User: What surface does this minibinder cover on the sensory rhodopsin transducer from Actinomycetes?

Target: MRHSPPGGDAAAGPGHRRWAFSAGWIPPESTGHEPEFTSRDVLCLLNAEAADACVEVTVHHAAREPVGPYRIRVGAGRVTHVRINDLIDPEAVPLGEPYGLCLVSDVPVVAQLAHLDSRRGGLSTAVTTGVPGD

Starting binder: SKYDGMAWEDLYAEIEPVVEEKGLTDEQAAQFGINVMIIFLVAEEFGESLEEVERRMREAAEAAAS

Predicted complex (target, then binder):
């Protein structure tokens, strides 16, 4: 039998229902062609479980009240990515300002936040694994 | 992009040799897999060479195992 991925109906599959990210920041300038080369933060989600996940995201700001929830659906056994720059309902996330994310999901998910910085005619990337909370 | 919405089973098949080589736990394998998806997305969108992709893949595998 070939290897099956972790997850499915196993109680100890990968993922958590809660995640935090403390180091969000989207550069206000980009030097590439829009939209493919714009600077962005991307929330990357894996649902390794057998049920669709509803992930609620709250954005925390330095100087004002948290904004949310932003709702993301991640299909059973699927990977989804969402540009933070594209979160506009209830409101857009400001460029050039620090933010944090708190995620709450009804099904365990695995989460990463990718930072793509296209300033100065190049690309710099960084990926942060979230801090799980349960 | 073809990587958004990808089935976990298909992504796992792509990364399985690294999972076995590095002895990744289930959590490490999942984190590595979604990182690999980003590497491929970046390569397509920014036109990165095979050499650049291979470097990013090595870096991600080492980070996942640490």
């Amino acid at each position: 039998m070939r290897h099956s991925p972790p997850g499915g109906d196993a109680a100890a599959g990968p993922g958590h229902r809660r995640w935090a990210f403390s180091a969000g920041w989207i550069p206000p300038e980009s030097t590439g062609h829009e939209p493919e080369f714009t600077s962005r933060d991307v929330l990357c989600l894996l649902n390794a479980e057998a049920a669709d996940a509803c992930v609620e995201v709250t954005v925390h700001h330095a100087a004002r009240e948290p904004v949310g929830p932003y709702r993301i659906r991640v299909g059973a056994g699927r990977v989804t990515h969402v540009r933070i720059n594209d979160l506009i309902d209830p409101e857009a996330v400001p460029l050039g300002e620090p933010y944090g994310l708190c995620l709450v999901s009804d099904v365990p998910v695995v989460a990463q936040l990718a930072h793509l910085d296209s300033r100065r005619g190049g690309l710099s990337t960084a990926v942060t694994t979230g801090v799980p909370g349960d | 992009s073809k990587y958004d919405g990808m089935a976990w089973e298909d992504l796992y098949a792509e990364i399985e040799p690294v999972v076995e080589e590095k002895g990744l736990t289930d959590e490490q394998a999942a984190q590595f897999g979604i990182n690999v998806m980003i590497i491929f997305l970046v390569a397509e969108e920014f036109g990165e060479s095979l050499e650049e992709v291979e470097r990013r893949m090595r870096e991600a595998a080492e980070a996942a195992a640490s």

Advisor: It covers a largely nonpolar face of strands and the loops beside it. The binder's second helix lies across target Cys44, Val79, Val110 and Gln112, while its first helix meets the target's N-terminal segment around Pro5 and Pro6. All structures and binding outcomes here are computed predictions, not measurements. Each variant is built on and compared with the incumbent, the best design so far.

User: What does Met37Val/Glu45Trp do? Binder Met37 rests against target Val79 and His81, and binder Glu45 forms a salt bridge with target Arg40.

Advisor: Predicted binding is greatly reduced, and the model cannot place the binder reliably. Valine is shorter and less suited to a helix, and tryptophan removes a charge pair, so either could be responsible.

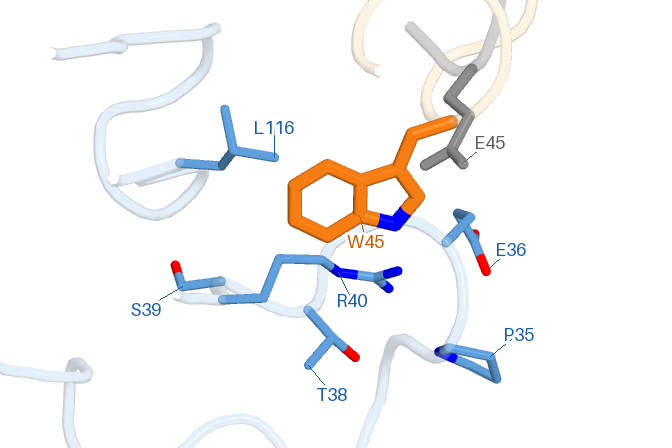
Glu45Trp, with the old side chain gray, the new one orange, and target residues including Glu36, Arg40 and Leu116 blue. Only one of the repeated predictions is pictured each time, with dashes for its possible hydrogen bonds; some don't hold up in repeat predictions, and the text doesn't count them.

User: And Gly5Trp? This loop glycine's backbone hydrogen-bonds to target Arg78 and Val79.

Advisor: By the model, the variant is far less likely to bind. No dependable pose emerges, perhaps because the loop needs glycine's small size or flexibility to approach the target strand.

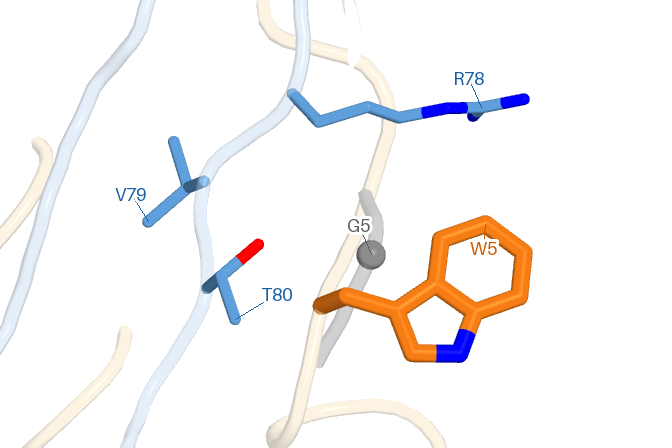
Gly5Trp beside target Arg78, Val79 and Thr80.

User: What about Ile34Leu/Ile38His? Binder Ile34 sits among target Cys44, Leu46, Val79 and Val110 through Gln112, while Ile38 touches target Cys44 and Ala114.

Advisor: Predicted binding is greatly improved, making this the incumbent. Leu34 keeps the same neighbors. His38 lies against target Ala114, Leu116 and Val127 and hydrogen-bonds to Thr125, which loses its bond to binder Arg56. A ring with a polar nitrogen plausibly suits this mixed patch, though leucine's shape may also contribute.

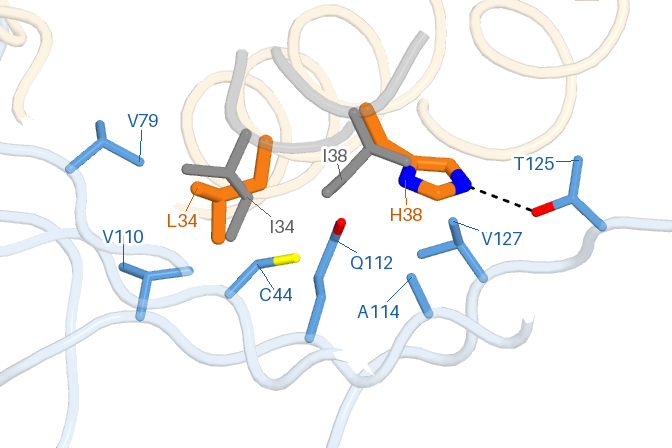
Ile34Leu/Ile38His among target Cys44, Val110, Ala114, Thr125 and Val127.

User: How does Asn35Thr fare? The asparagine touches target Val127, and its backbone bonds to target Gln112.

Advisor: It improves predicted binding and is carried forward. Thr35 keeps the backbone bond and adds a side-chain hydrogen bond to target Gln112, which probably explains the gain.

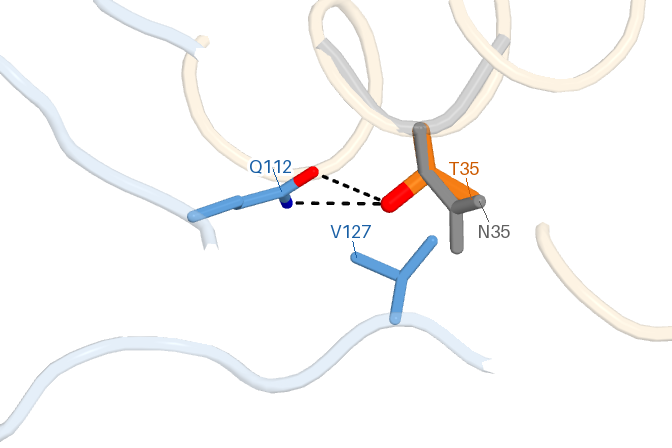
Asn35Thr with target Gln112 and Val127.

User: Consider Trp8Phe/Glu27Ser. Binder Trp8 nestles among target Pro5, Pro6, Leu46, Ala48 and Gly77 and bonds to Pro6's backbone. Binder Glu27 bonds to the backbone of target Gly15.

Advisor: Predicted binding is reduced. Phe8 still meets target Leu46 and Ala48 but loses the prolines, Ser27 only grazes target Pro14, and binder Glu16 lets go of target His3. Phenylalanine lacks tryptophan's reach and ring NH, a likely cost that cannot be separated from the serine's.

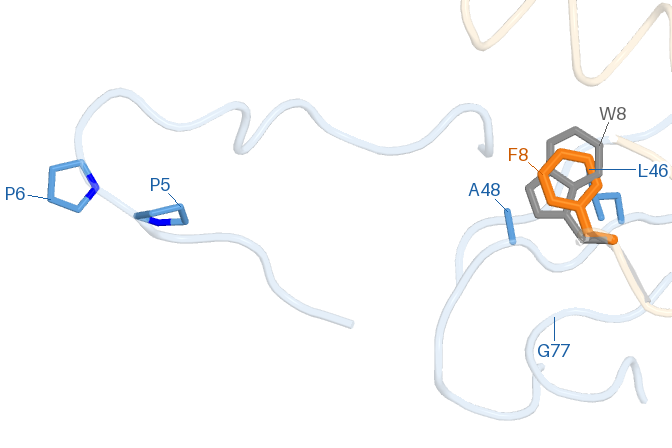
Trp8Phe among target Pro5, Pro6, Leu46, Ala48 and Gly77.

User: What of Tyr12Val/Gln31Thr? The tyrosine leans on target Pro5 and Pro6, and the glutamine touches target Val110 and Thr129 and bonds to Gln112.

Advisor: Binding becomes much less likely in the model, which finds no convincing arrangement. Both replacements are shorter and beta-branched, so they may miss their partners or unsettle their helices.

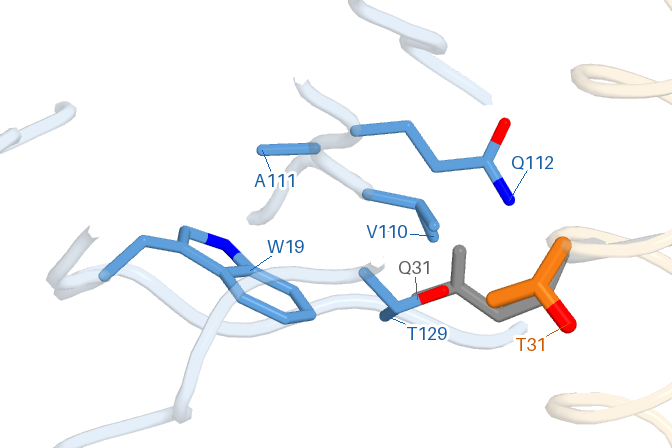
Gln31Thr near target Val110, Gln112 and Thr129.

User: And Met6Asp/Trp8Thr? Binder Met6 pairs backbone to backbone with target Val79, as Trp8 does with target Gly77 while its ring meets the prolines.

Advisor: Predicted binding falls sharply, leaving the pose uncertain. Threonine probably cannot fill the tryptophan's space, and aspartate may bring an unwelcome charge near nonpolar surface.

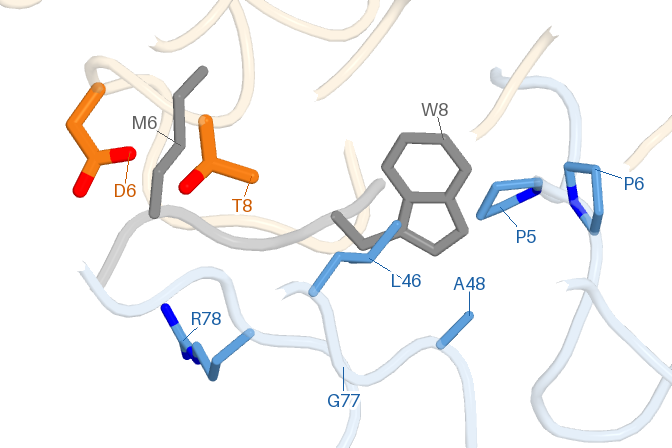
Met6Asp/Trp8Thr laid onto the incumbent's pose, near target Pro6, Leu46, Gly77 and Arg78.

User: What does Trp8Met do alone, in that site between the target's prolines and Leu46?

Advisor: It greatly reduces predicted binding. Met8 retains target Leu46, Ala48 and Gly77 but misses the prolines. Binder Tyr12 loses them too, and binder Glu16 loses its bond to target His3. This suggests that the broad tryptophan ring holds the target's N-terminal segment against the first helix, as a flexible chain cannot.

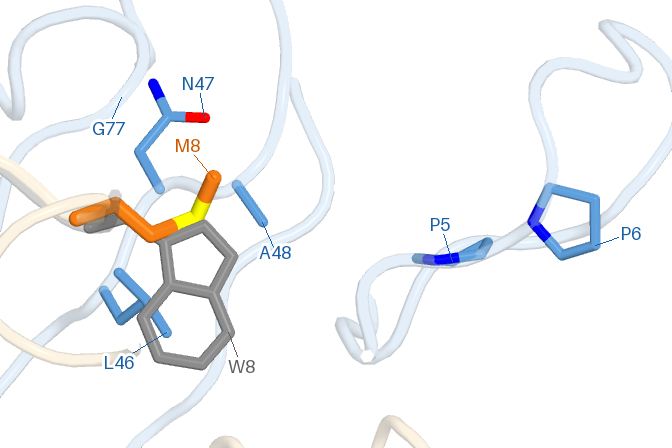
Trp8Met with target Pro5, Pro6, Leu46, Ala48 and Gly77.

User: How about Val42Thr/Phe46Asp? The valine skims target Leu116 and Leu123, while the phenylalanine rests on both and on target Phe37.

Advisor: This variant is less likely to bind, by the model. Thr42 meets target Leu116, and Asp46 gains a salt bridge to target Arg40 and a bond to Phe37's backbone, but binder His38 loses its bond to target Thr125. The new polar contacts may not repay the lost nonpolar burial.

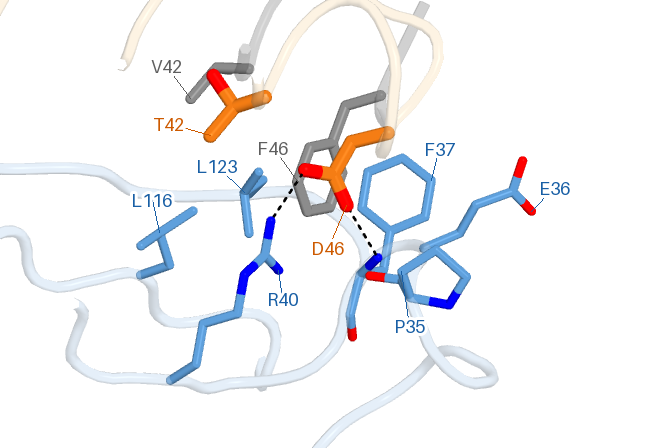
Val42Thr/Phe46Asp near target Phe37, Arg40, Leu116 and Leu123.

User: What happens with Asp26Ala/Arg56Gly? The aspartate touches target Pro6, and the arginine, in the third helix, just reaches target Thr125.

Advisor: Predicted binding is essentially unchanged, so the incumbent stays. Ala26 contacts target Pro6 and Pro14, while Gly56 has no lasting partner. Neither original side chain seems essential.

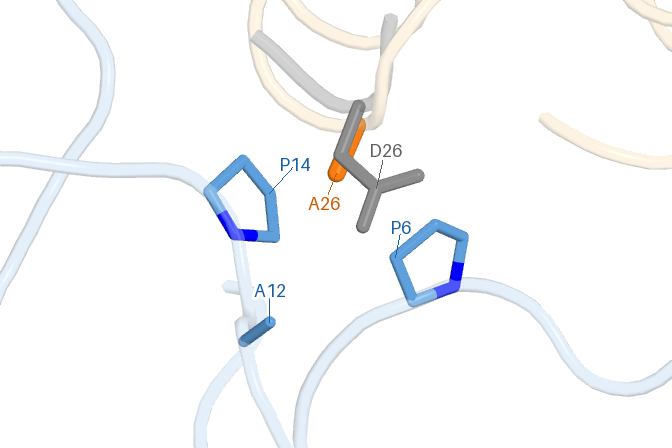
Asp26Ala beside target Pro6, Ala12 and Pro14.

User: And Glu16Pro? This first-helix glutamate lies against target His3 and hydrogen-bonds to it.

Advisor: There is a large reduction in predicted binding, with no trustworthy pose. Proline cannot make that side-chain bond and lacks the backbone NH a helix needs, so it may distort the binder itself.

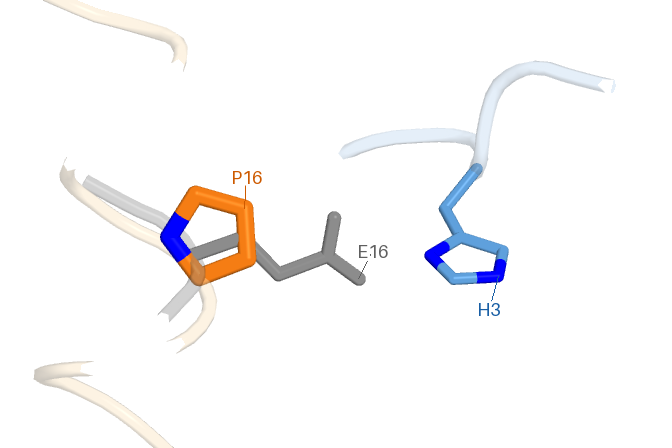
Glu16Pro laid onto the incumbent's pose, beside target His3.

User: What about Val42Ile, where the valine only brushes target Leu116 and Leu123?

Advisor: The model finds it about as likely to bind, and valine stays. Ile42 settles against target Leu116 and Thr125, but binder Leu34 loses target Val79 and binder Glu27 its bond to target Gly15. Gains and losses may cancel.

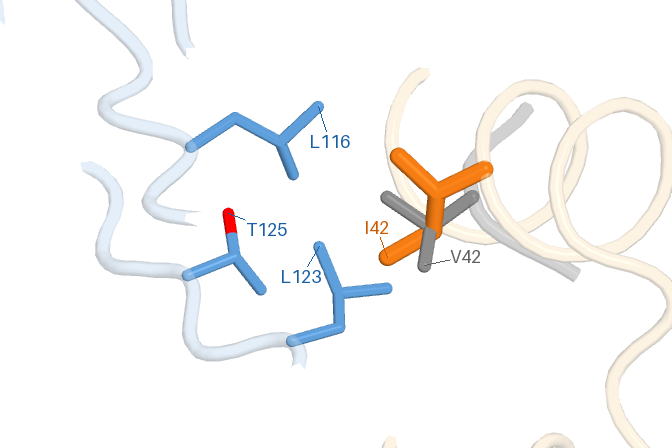
Val42Ile with target Leu116, Leu123 and Thr125.

User: Take Met37Tyr/His38Trp. The methionine touches target Val79 and His81, and the histidine covers target Ala114, Leu116 and Val127 while bonding to Thr125.

Advisor: Predicted binding is improved, and this becomes the incumbent. Tyr37 adds target Cys44 and Thr80 to its neighbors. Trp38 preserves the histidine's contacts, including the hydrogen bond, and reaches target Val42. Binder Trp8 and Leu11 also gain target Val79. The larger rings probably cover the strands more fully, though neither can be credited alone.

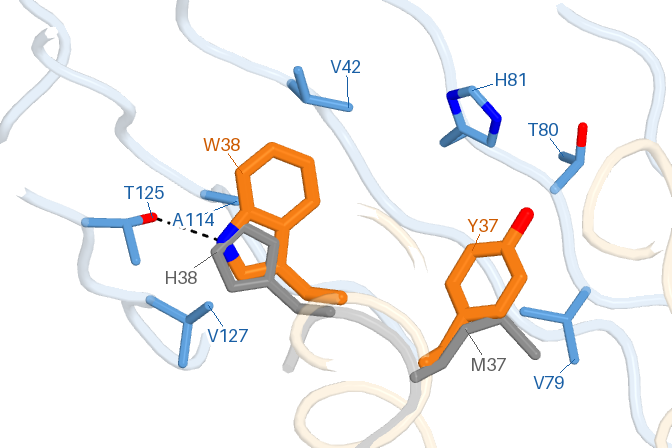
Met37Tyr/His38Trp against target Val42, Val79, Thr80, His81 and Thr125.

User: How does Glu9Phe/Thr35Leu compare? The glutamate grazes target Arg2 and Pro5, and the threonine bonds to target Gln112 and touches Val127.

Advisor: It reduces predicted binding. Phe9 lies against target Arg2 and Pro5, while Leu35 keeps target Val127 but loses the bonds to Gln112. That loss is the likelier cause, given the earlier gain from Asn35Thr alone.

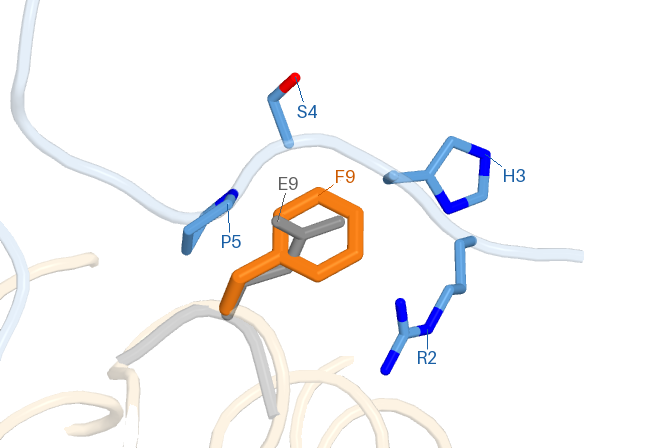
Glu9Phe beside target Arg2, His3, Ser4 and Pro5.

User: And Tyr12Glu/Glu27Met? Binder Tyr12 rests on target Pro5 and Pro6, and binder Glu27 now bonds to target His16.

Advisor: By the model, binding is less likely. Met27 finds target Pro14 and Trp19, but Glu12 makes no stable contact, and binder Trp8 loses target Pro5 and its bond to Pro6. Removing the tyrosine ring plausibly loosens the hold on the prolines.

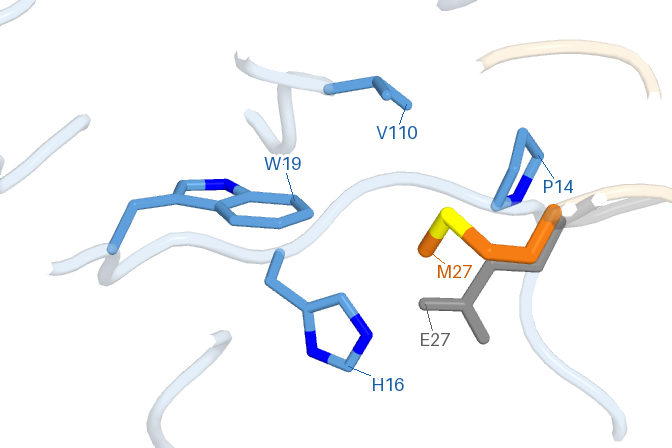
Glu27Met near target Pro14, His16, Trp19 and Val110.

User: What of Tyr12Trp/Glu45Tyr, which replaces that same ring on the prolines and the salt bridge partner of target Arg40?

Advisor: Predicted binding is reduced. Trp12 spreads over target Arg2, Ser4 and both prolines, but binder Glu16 and Glu20 lose their bonds to target His3. Tyr45 touches target Glu36, and the salt bridge is gone. Either polar loss could outweigh the added packing.

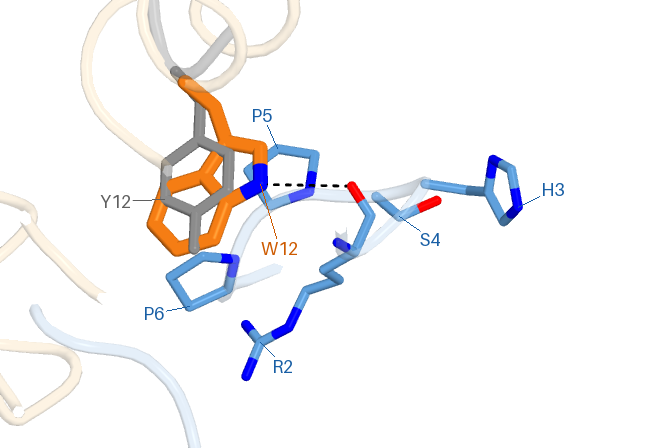
Tyr12Trp along target Arg2, His3, Ser4, Pro5 and Pro6.

User: What does Asp4His do? This loop aspartate has only a glancing contact with target His81.

Advisor: The variant is less likely to bind, by the model. His4 has no consistent partner, and binder Trp8 and Leu11 lose target Val79 while binder Leu34 regains it. The contacts do not clearly explain why this position matters.

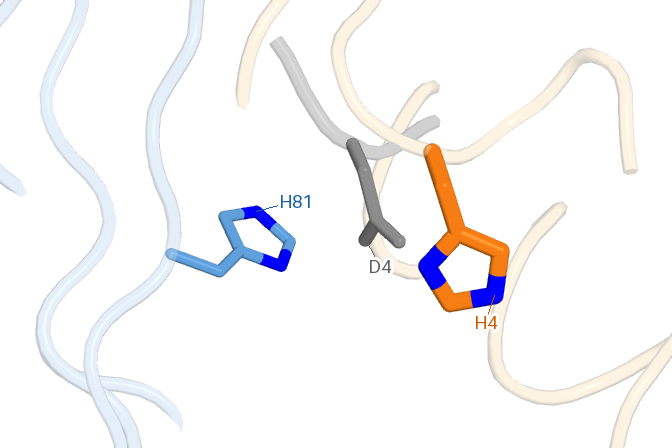
Asp4His near target His81.

User: And Ala13Gln? The alanine, in the first helix, touches target Arg2.

Advisor: Predicted binding is about the same, so the incumbent stands. Gln13 meets the same arginine, suggesting room for a longer side chain but little to gain.

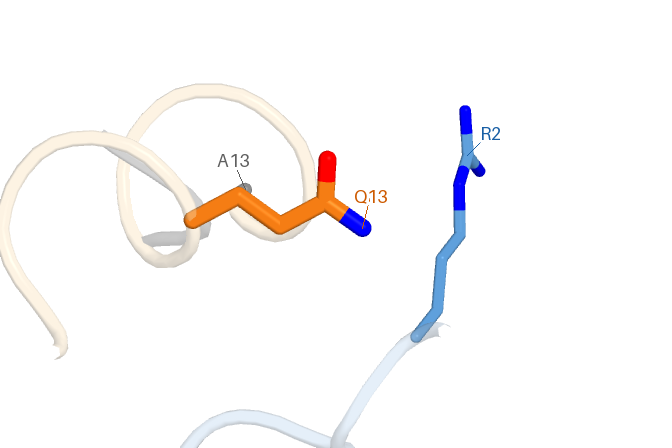
Ala13Gln beside target Arg2.

User: Which design is best overall?

Advisor: The one carrying Ile34Leu/Asn35Thr/Met37Tyr/Ile38Trp, whose predicted binding is greatly improved over the start.

Final binder: SKYDGMAWEDLYAEIEPVVEEKGLTDEQAAQFGLTVYWIFLVAEEFGESLEEVERRMREAAEAAAS

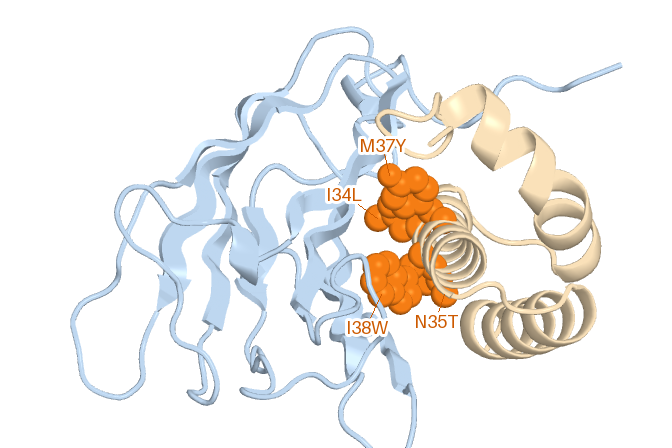
The whole final complex, with the target pale blue, the binder pale orange, and side chains that differ from the start as orange spheres.

User: What does this target want from a binder?

Advisor: The predictions favor a second helix that covers the strands with nonpolar bulk while satisfying their polar groups. That means leucine at binder position 34 near target Leu46 and Val110, Gln31 and Thr35 bonding to target Gln112, and aromatic rings at 37 and 38, the latter able to hydrogen-bond to target Thr125.

They also favor binder Trp8 and Tyr12 against the target's prolines, Glu16 beside target His3, and Asp4 and Gly5 in the loop that meets the strand around target Val79. At the far end, the preferred design keeps Glu45 paired with target Arg40 and Phe46 on nonpolar surface, though that evidence comes only from paired substitutions. Binder positions 13, 26, 42 and 56 appear more tolerant.

The predictions argue against bulk at position 5, smaller side chains at 8 or 12, proline within the first helix, and giving up established hydrogen bonds for extra packing.